The target is a bacterial HK97 gp10 family phage protein.

Target sequence: MIQIVMQWNGQEVSKALEDEAWRLLMLATNIVRNHAIALCSKPAKRIRVRRTRDTSRGKKGSQYTIFRGSRPGEPPQVRRGFGRKSIDMELSRESLTTQLGVRRNAAYMAYLEVGTGRIRPRPWLLPALEMSQGQLRALRIR

Starting binder sequence: ELDLDIYLRIGDRLRLLYPPRDREAARRALRRGDEAALERIRARRRERARRIARAQGIDPSTVSVDEDLSWYLQ

This is the structural model for those sequences.
């Protein structure tokens, strides 16, 4: 499981201001979410390859397309959109807390973020937050 | 400026990413090269990360924080 958690920094919020605080928290969470979706939505690189021999699918010299995966340090590339569809939010108005991450059925997205002994990292969640920092700083309670 | 704690949770580990508190103090300390003030800010961030970890049942000794505060200038 991997997630970014956002929570009001312990300052008491009057009942009259709770709705505004929640609105700003929801905006902040959606800004980061939209960047994470965008990072995971880039299409796989297409590479044209020539057949080196005659096959049942084509003659020597004919071309076909393959898809190359992302490189280490790059966000995961979409082929069927599964990765980005696994990005999810959990919202708690009661605790003024939101969580942005992936569910257990997409645990590989967590492995891509931090890497394993066999997989070098392909971060997508932390870079989304980094891209959002200017927008988050612009959010204000009136 | 939005006053949020932002942290990354990975299984039983926690990394404090973004408490905007101390932002103006950090910017001031960075511009002046005040290393003592920067270290006080780092100490507060480490203690806050440990408090968040305790509240979630995470071993405080496993938490981490970014020690490079220069991103406050960006």
């Amino acid at each position: 499981m991997i997630q970014i958690v956002m929570q009001w920094n312990g300052q008491e919020v009057s009942k009259a201001l709770e709705d505004e605080a929640w609105r700003l928290l929801m905006l902040a969470t959606n800004i980061v979410r939209n960047h994470a979706i965008a990072l995971c939505s880039k299409p796989a690189k297409r590479i044209r390859v020539r057949r080196t021999r005659d096959t049942s699918r084509g003659k020597k010299g004919s071309q076909y397309t393959i898809f190359r995966g992302s490189r280490p340090g790059e966000p995961p590339q979409v082929r069927r959109g599964f990765g980005r569809k696994s990005i999810d939010m959990e919202l708690s108005r009661e605790s003024l807390t939101t969580q942005l991450g992936v569910r257990r059925n997409a645990a590989y997205m967590a492995y891509l973020e931090v890497g394993t002994g066999r997989i070098r990292p392909r971060p997508w969640l932390l870079p989304a937050l980094e891209m959002s920092q200017g927008q988050l700083r612009a959010l204000r309670i009136r | 400026e939005l006053d949020l704690d932002i942290y990354l949770r990975i299984g039983d580990r926690l990394r404090l990413l973004y408490p905007p508190r101390d932002r103006e103090a950090a910017r001031r300390a960075l511009r002046r090269g005040d290393e003592a003030a920067l270290e006080r800010i780092r100490a507060r961030r480490r203690e806050r990360a440990r408090r968040i970890a305790r509240a979630q049942g995470i071993d405080p000794s496993t938490v981490s924080v970014d020690e490079d505060l220069s991103w406050y200038l960006q």

All structures and binding outcomes here are computer predictions, not measurements.

## Round 1: I10V/E35R

The starting binder is the first reference, the design to beat. I10V shortens a side chain on its first strand that rests against target I2 and V114, while E35R reverses a helix charge with no steady target contact.

Predicted affinity holds level, and neither substitution is kept. V10 retains target I2 but loses target V114, suggesting that the latter contact matters little.

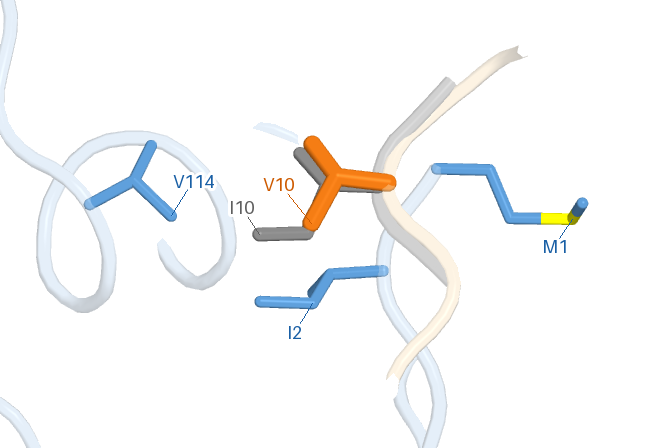
I10V beside target M1, I2 and V114, with the old side chain gray, the new one orange and target residues blue. Here and below, any dashes link polar atoms that lie close in one sampled model; the discussion ignores those that don't recur across predictions.

## Round 2: R9F/R48M

Binder R9 pairs with target Q3 through backbone hydrogen bonding, and R48, on the second helix, grazes target N9. Both become hydrophobic.

Predicted affinity falls, so the reference stays. The model cannot place this variant reliably, which leaves no contacts to show which substitution is responsible.

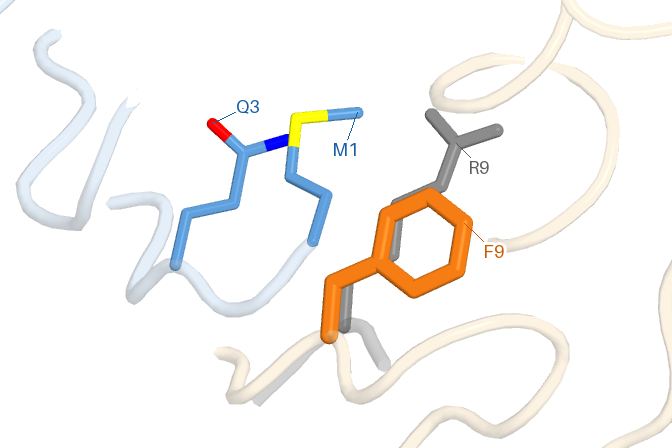
R9F with target M1 and Q3.

## Round 3: D3I

On the binder's first strand, D3 bonds backbone to backbone with target N9. D3I swaps its acidic side chain for a branched hydrocarbon.

The result is a fall in predicted affinity, and D3 remains. Isoleucine generally suits strands, but the binding pose becomes uncertain and offers no explanation.

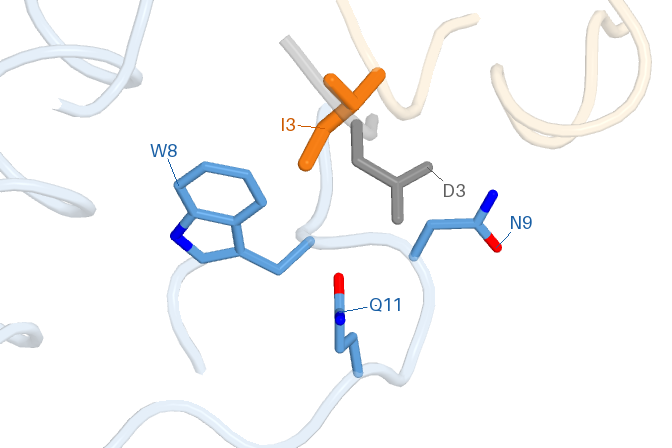
D3I laid onto the reference pose, near target W8, N9 and Q11.

## Round 4: E1L/L4I

E1L removes an acidic side chain that brushes target R137, L139 and R140. L4I reshapes one lying against target M6, W8 and L25.

With predicted affinity about the same, the reference stands. Binder I4 keeps those partners and adds target L24, D3 picks up target G10, and L1 only skims target L136 and R137. The patch around position 4 seems to accept either hydrophobic shape.

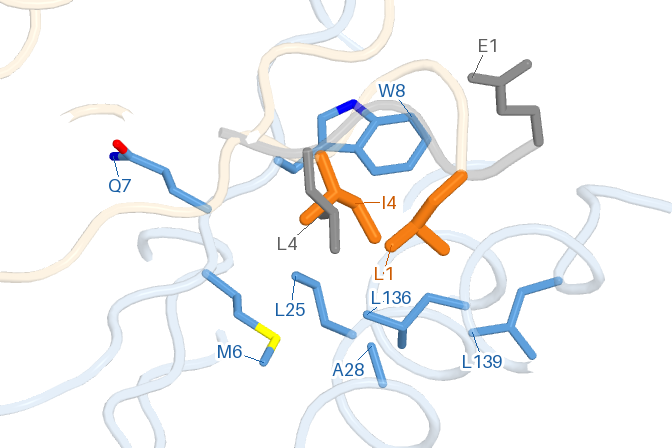
L4I and E1L among target M6, W8, L25, L136 and L139.

## Round 5: R21D/R48L

Two binder arginines, R21 in a loop and R48 in a helix, each make faint contact with target N9. One becomes acidic and the other hydrophobic.

Predicted affinity falls, and the pair is dropped. No dependable pose emerges. Both variants lacking R48 have fared worse, but each carries a second substitution, so the cause remains open.

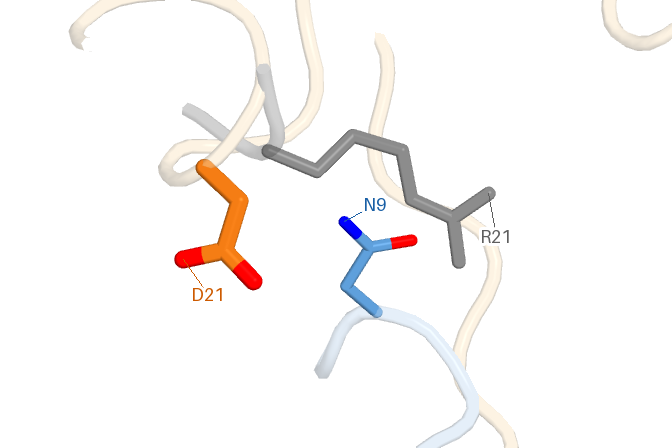
R21D laid onto the reference pose, beside target N9.

## Round 6: E1D/L8A

E1D shortens the acidic residue loosely touching target R137, L139 and R140. L8A trims away most of a side chain that leans on target I2.

Little happens to predicted affinity, and neither is adopted. D1 brushes target R140, while A8 only grazes target Q3, I4 and L126. Bulk at position 8 appears dispensable.

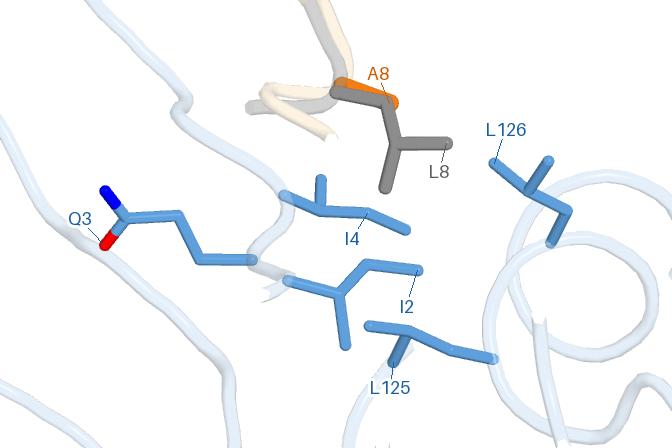
L8A with target I2, Q3, I4, L125 and L126.

## Round 7: Y7H

Binder Y7 both pairs with the backbone of target V5 and packs against that residue. Y7H gives it a smaller, more polar ring.

Predicted affinity falls, so tyrosine stays. Histidine may cover the hydrophobic valine less well, although the pose is too uncertain to confirm this.

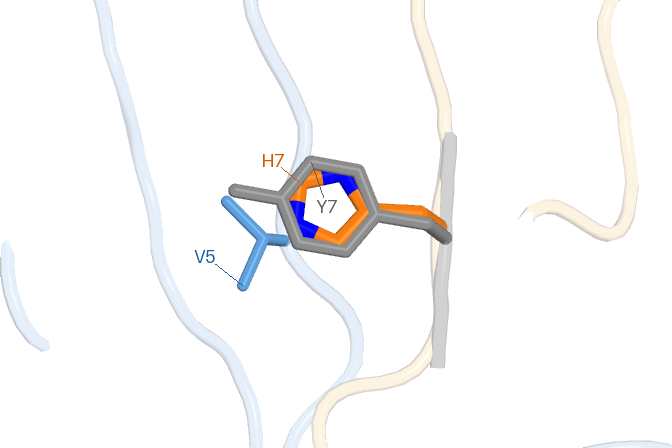
Y7H next to target V5.

## Round 8: R9K/P19S

R9K preserves the positive charge at the position paired with target Q3. P19S replaces a proline in the binder's second strand that has no lasting target contact.

Predicted affinity rises sharply, and this variant becomes the reference. K9 keeps the backbone pairing and adds packing with target V5, while S19 lightly touches target N9. Elsewhere, binder W71 settles onto target L129, as L17 loses its packing with target L126 and L129, and R23 with target R137. Lysine may fit better, or removing proline may relax the strand; their effects cannot be separated.

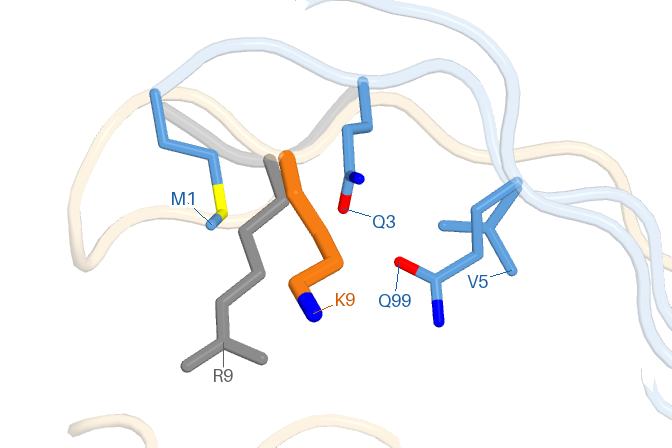
R9K with target M1, Q3, V5 and Q99.

## Round 9: I10V/P20G

I10V again shortens the side chain against target I2 and V114. Its companion, P20G, replaces a rigid loop residue resting on target N9 with a flexible one.

A rise in predicted affinity makes this the new reference. V10 holds both partners, and G20 makes no steady contact. Binder E1 now pairs with the backbone of target Q11, and L2 gains target G10 and V13. Packing is lost between D3 and target W8, L4 and target L25, and I6 and target L129. Since I10V was part of a neutral pair in round 1, a looser loop is a plausible cause, though P20G is never tested alone.

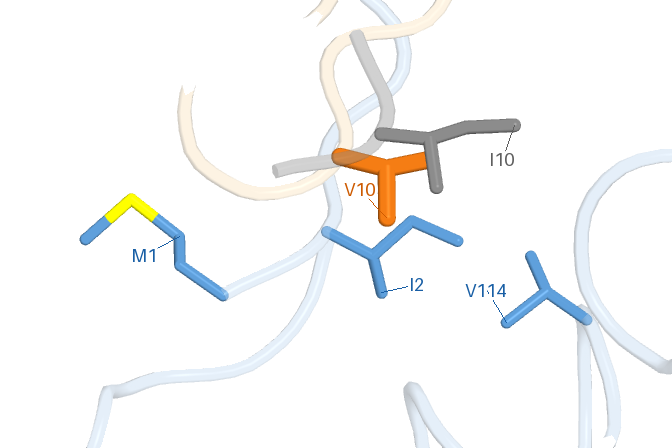
I10V near target M1, I2 and V114.

## Round 10: R27E

Binder R27, on the first helix, sits close to the likewise positive target R137. R27E makes the two charges opposite.

Predicted affinity falls, and R27 is retained. E27 forms no steady contact, and the binder's tip loses the links from E1 to target Q11 and from L2 to target G10. Arginine may help position the binder in a way that simple charge matching misses.

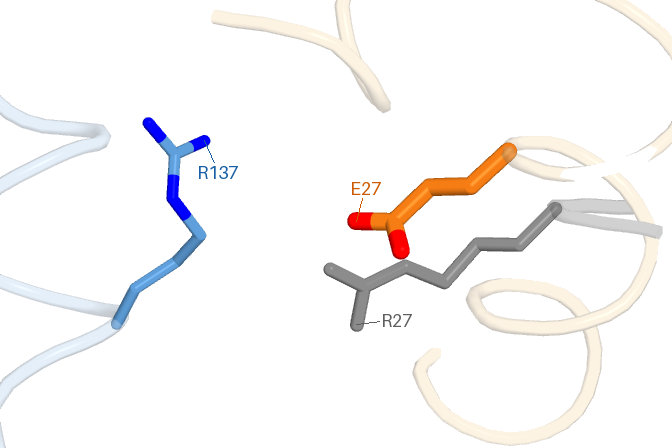
R27E with target R137.

## Round 11: W71V/Q74A

Two residues in the binder's tail shrink. W71 lies against target L129 and Q133, while Q74 touches target Q133 and hydrogen-bonds through its backbone to target R137.

Predicted affinity falls steeply, and both are discarded. A74 keeps the hydrogen bond, but V71 has no stable partner and the pose shifts. The tip loses target G10, Q11 and V13, while new packing forms with target N9, L129 and L139. A lost tail anchor is the likely reason.

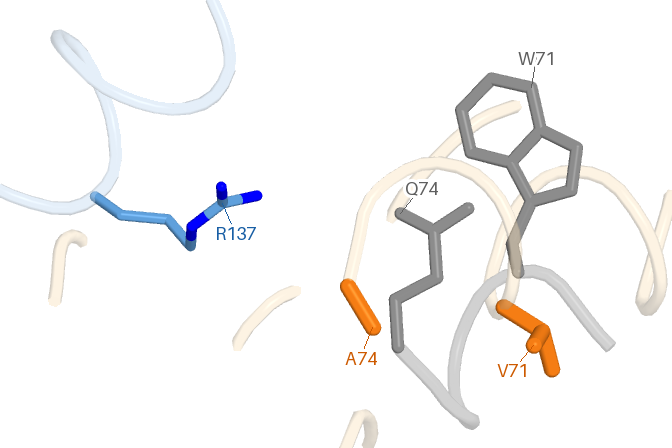
Q74A and W71V with target R137, the old binder laid onto the new pose.

## Round 12: W71V

W71V now comes alone, removing the large ring from target L129 and Q133 while leaving Q74 intact.

Again predicted affinity falls far, and the reference is unchanged. V71 makes no steady contact and the binder shifts. R21 gains a hydrogen bond to the backbone of target N9, but the tip loses contacts with target W8, G10 and Q11. This substitution alone is enough for a large loss, probably because valine cannot reach the target helix that tryptophan covers.

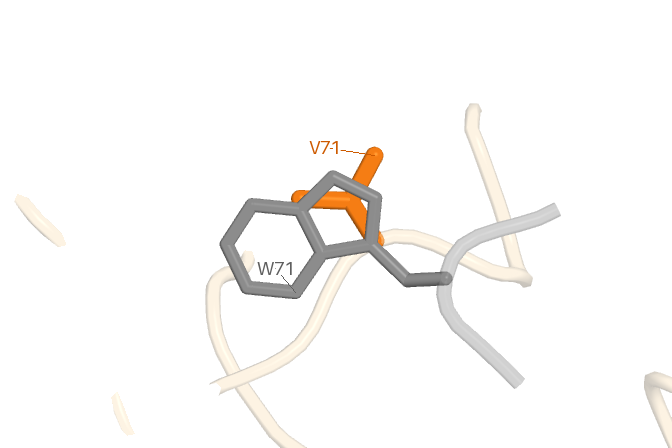
W71V, with the old binder laid onto the new pose.

## Round 13: D3T/L8S

Small hydroxyl-bearing residues replace D3, the backbone partner of target N9, and L8, which rests on target I2 and L126.

Predicted affinity is essentially unchanged, so neither goes forward. T3 preserves the pairing, and S8 only skims target Q3, I4 and L126. As in round 6, the leucine's packing seems to contribute little.

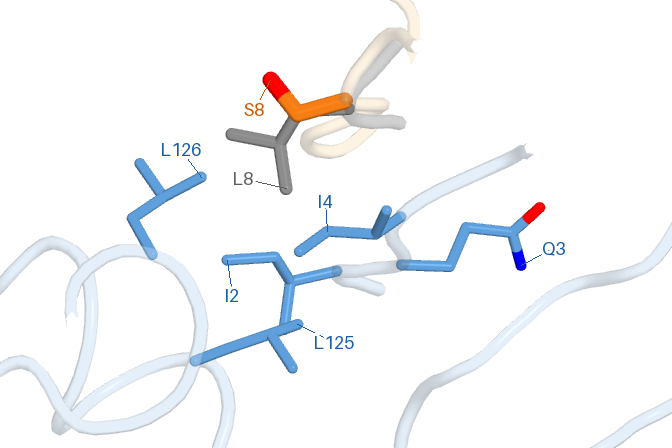
L8S among target I2, Q3, I4, L125 and L126.

## Round 14: G11T/L17M

G11T adds a branched side chain to the loop residue paired with the backbone of target M1. L17M alters a second-strand residue lying against target L126.

A large fall in predicted affinity rules the pair out. Both local contacts survive, so they do not explain it. Although D3 regains target W8 and I6 regains target L129, the tip lets go of target G10, Q11 and V13. Threonine may strain a turn suited to glycine, but methionine could also be responsible.

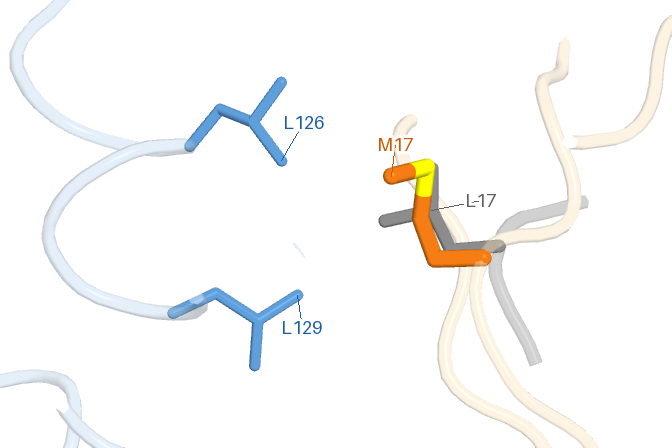
L17M beside target L126 and L129.

## Round 15: Y7A

Y7A removes the binder's aromatic ring from target V5, which is also its backbone partner.

Predicted affinity falls sharply, and Y7 stays. A7 keeps the backbone pairing but loses the packing. L2 trades target G10 and V13 for target L24 and L139, D3 packs against target N9, and E1 releases target Q11. Together with Y7H, this suggests that position 7 needs a large side chain covering the valine.

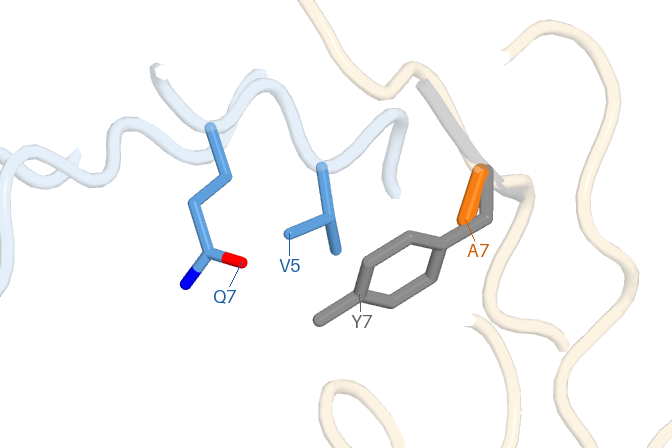
Y7A with target V5 and Q7.

## Round 16: D3I

D3I returns, on a reference now carrying R9K/I10V/P19S/P20G. D3 still pairs with the backbone of target N9.

This time predicted affinity rises, and the variant becomes the reference. I3 makes the same pairing, so no new contact explains the gain. Isoleucine's preference for strands may pay off only once the other substitutions have settled the pose, which would fit round 3. Branching alone seems insufficient, since threonine brought no gain alongside L8S.

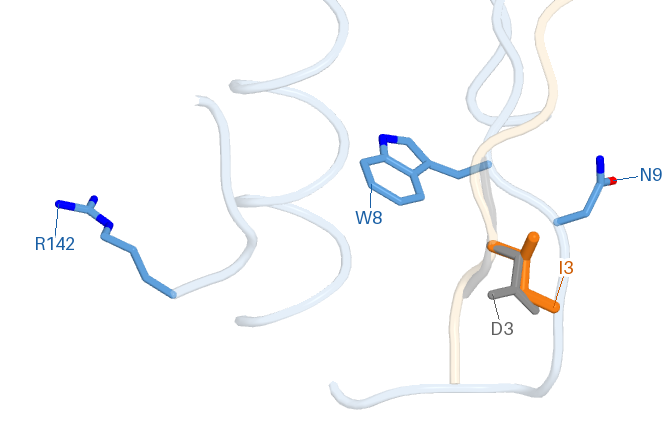
D3I near target W8, N9 and R142.

## Round 17: L2Q/I6V

L2Q puts a polar amide where leucine nestles against target W8, G10 and V13. I6V shortens the side chain touching target M6.

Predicted affinity falls, and neither is kept. Binder Q2 retains target W8 and V13 and hydrogen-bonds to the backbone of target Q11, but loses target G10. V6 still meets target M6. The new bond probably fails to repay the reduced hydrophobic burial at one or both positions.

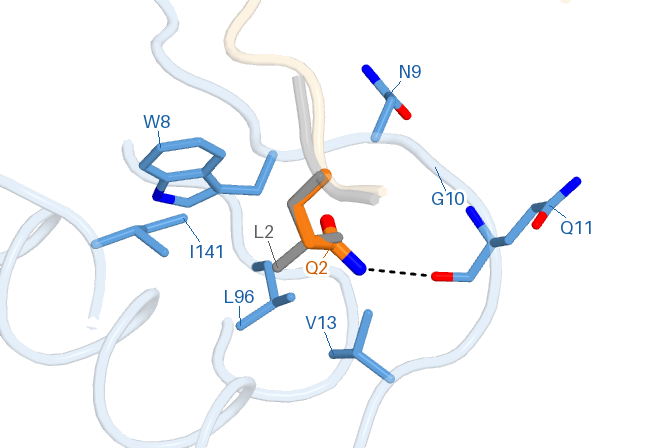
L2Q with target W8, G10, Q11 and V13.

## Round 18: R23W/Q74D

R23W places a large ring at a first-helix position now without steady target contact. Q74D adds a negative charge where the tail now only brushes target Q133 and R137.

Predicted affinity stays about level, and the reference holds. W23 packs against target R142, D74 grazes target R137, and the backbone of W71 bonds to target R137. These added contacts may be too exposed to water to help.

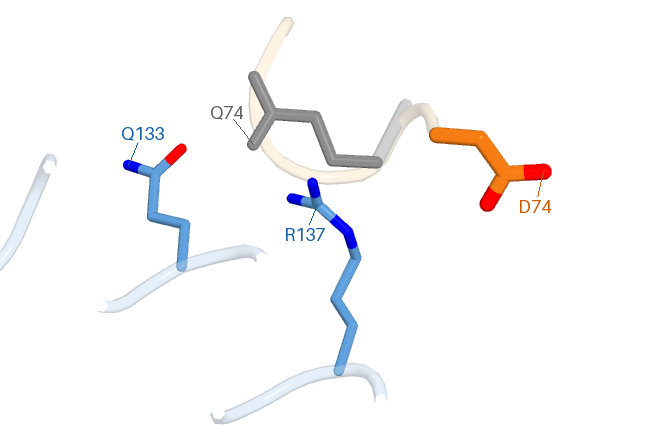
Q74D beside target Q133 and R137.

## What the predictions favor

The best design comes from round 16 and carries D3I/R9K/I10V/P19S/P20G, with predicted affinity far above the start and a confidently modelled interface.

Final binder sequence: ELILDIYLKVGDRLRLLYSGRDREAARRALRRGDEAALERIRARRRERARRIARAQGIDPSTVSVDEDLSWYLQ

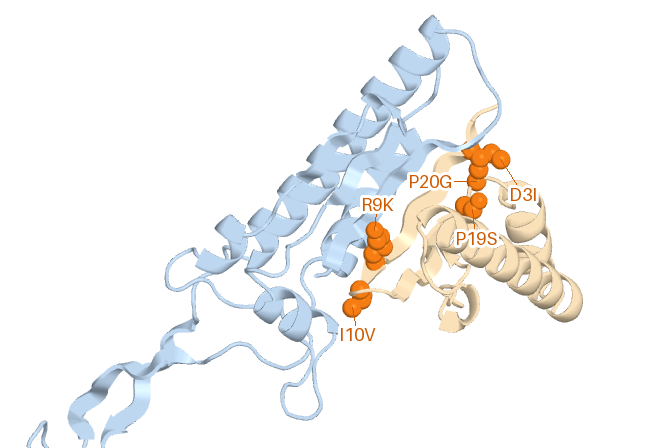
The final complex, with the target pale blue, the binder pale orange and side chains that differ from the start as orange spheres.

The predictions favor a binder that pairs with the target's N-terminal strand, the backbones of binder positions 1, 3, 5, 7, 9 and 11 meeting target Q11, N9, Q7, V5, Q3 and M1. Hydrophobic side chains at binder positions 2, 4, 6 and 10 cover target V13, W8, M6 and I2, while position 8 tolerates small residues. The clearest side-chain preferences are for two large aromatics: Y7 against target V5, and W71 against target L129 and Q133.

K9 with S19, and V10 with G20, are favored as pairs, and isoleucine at position 3 helps with those in place. The predictions disfavor shrinking either aromatic or reversing the charge of R27. Paired substitutions also counsel caution about replacing G11 or L17, reducing hydrophobic bulk at positions 2 and 6, or changing R48 along with R9 or R21.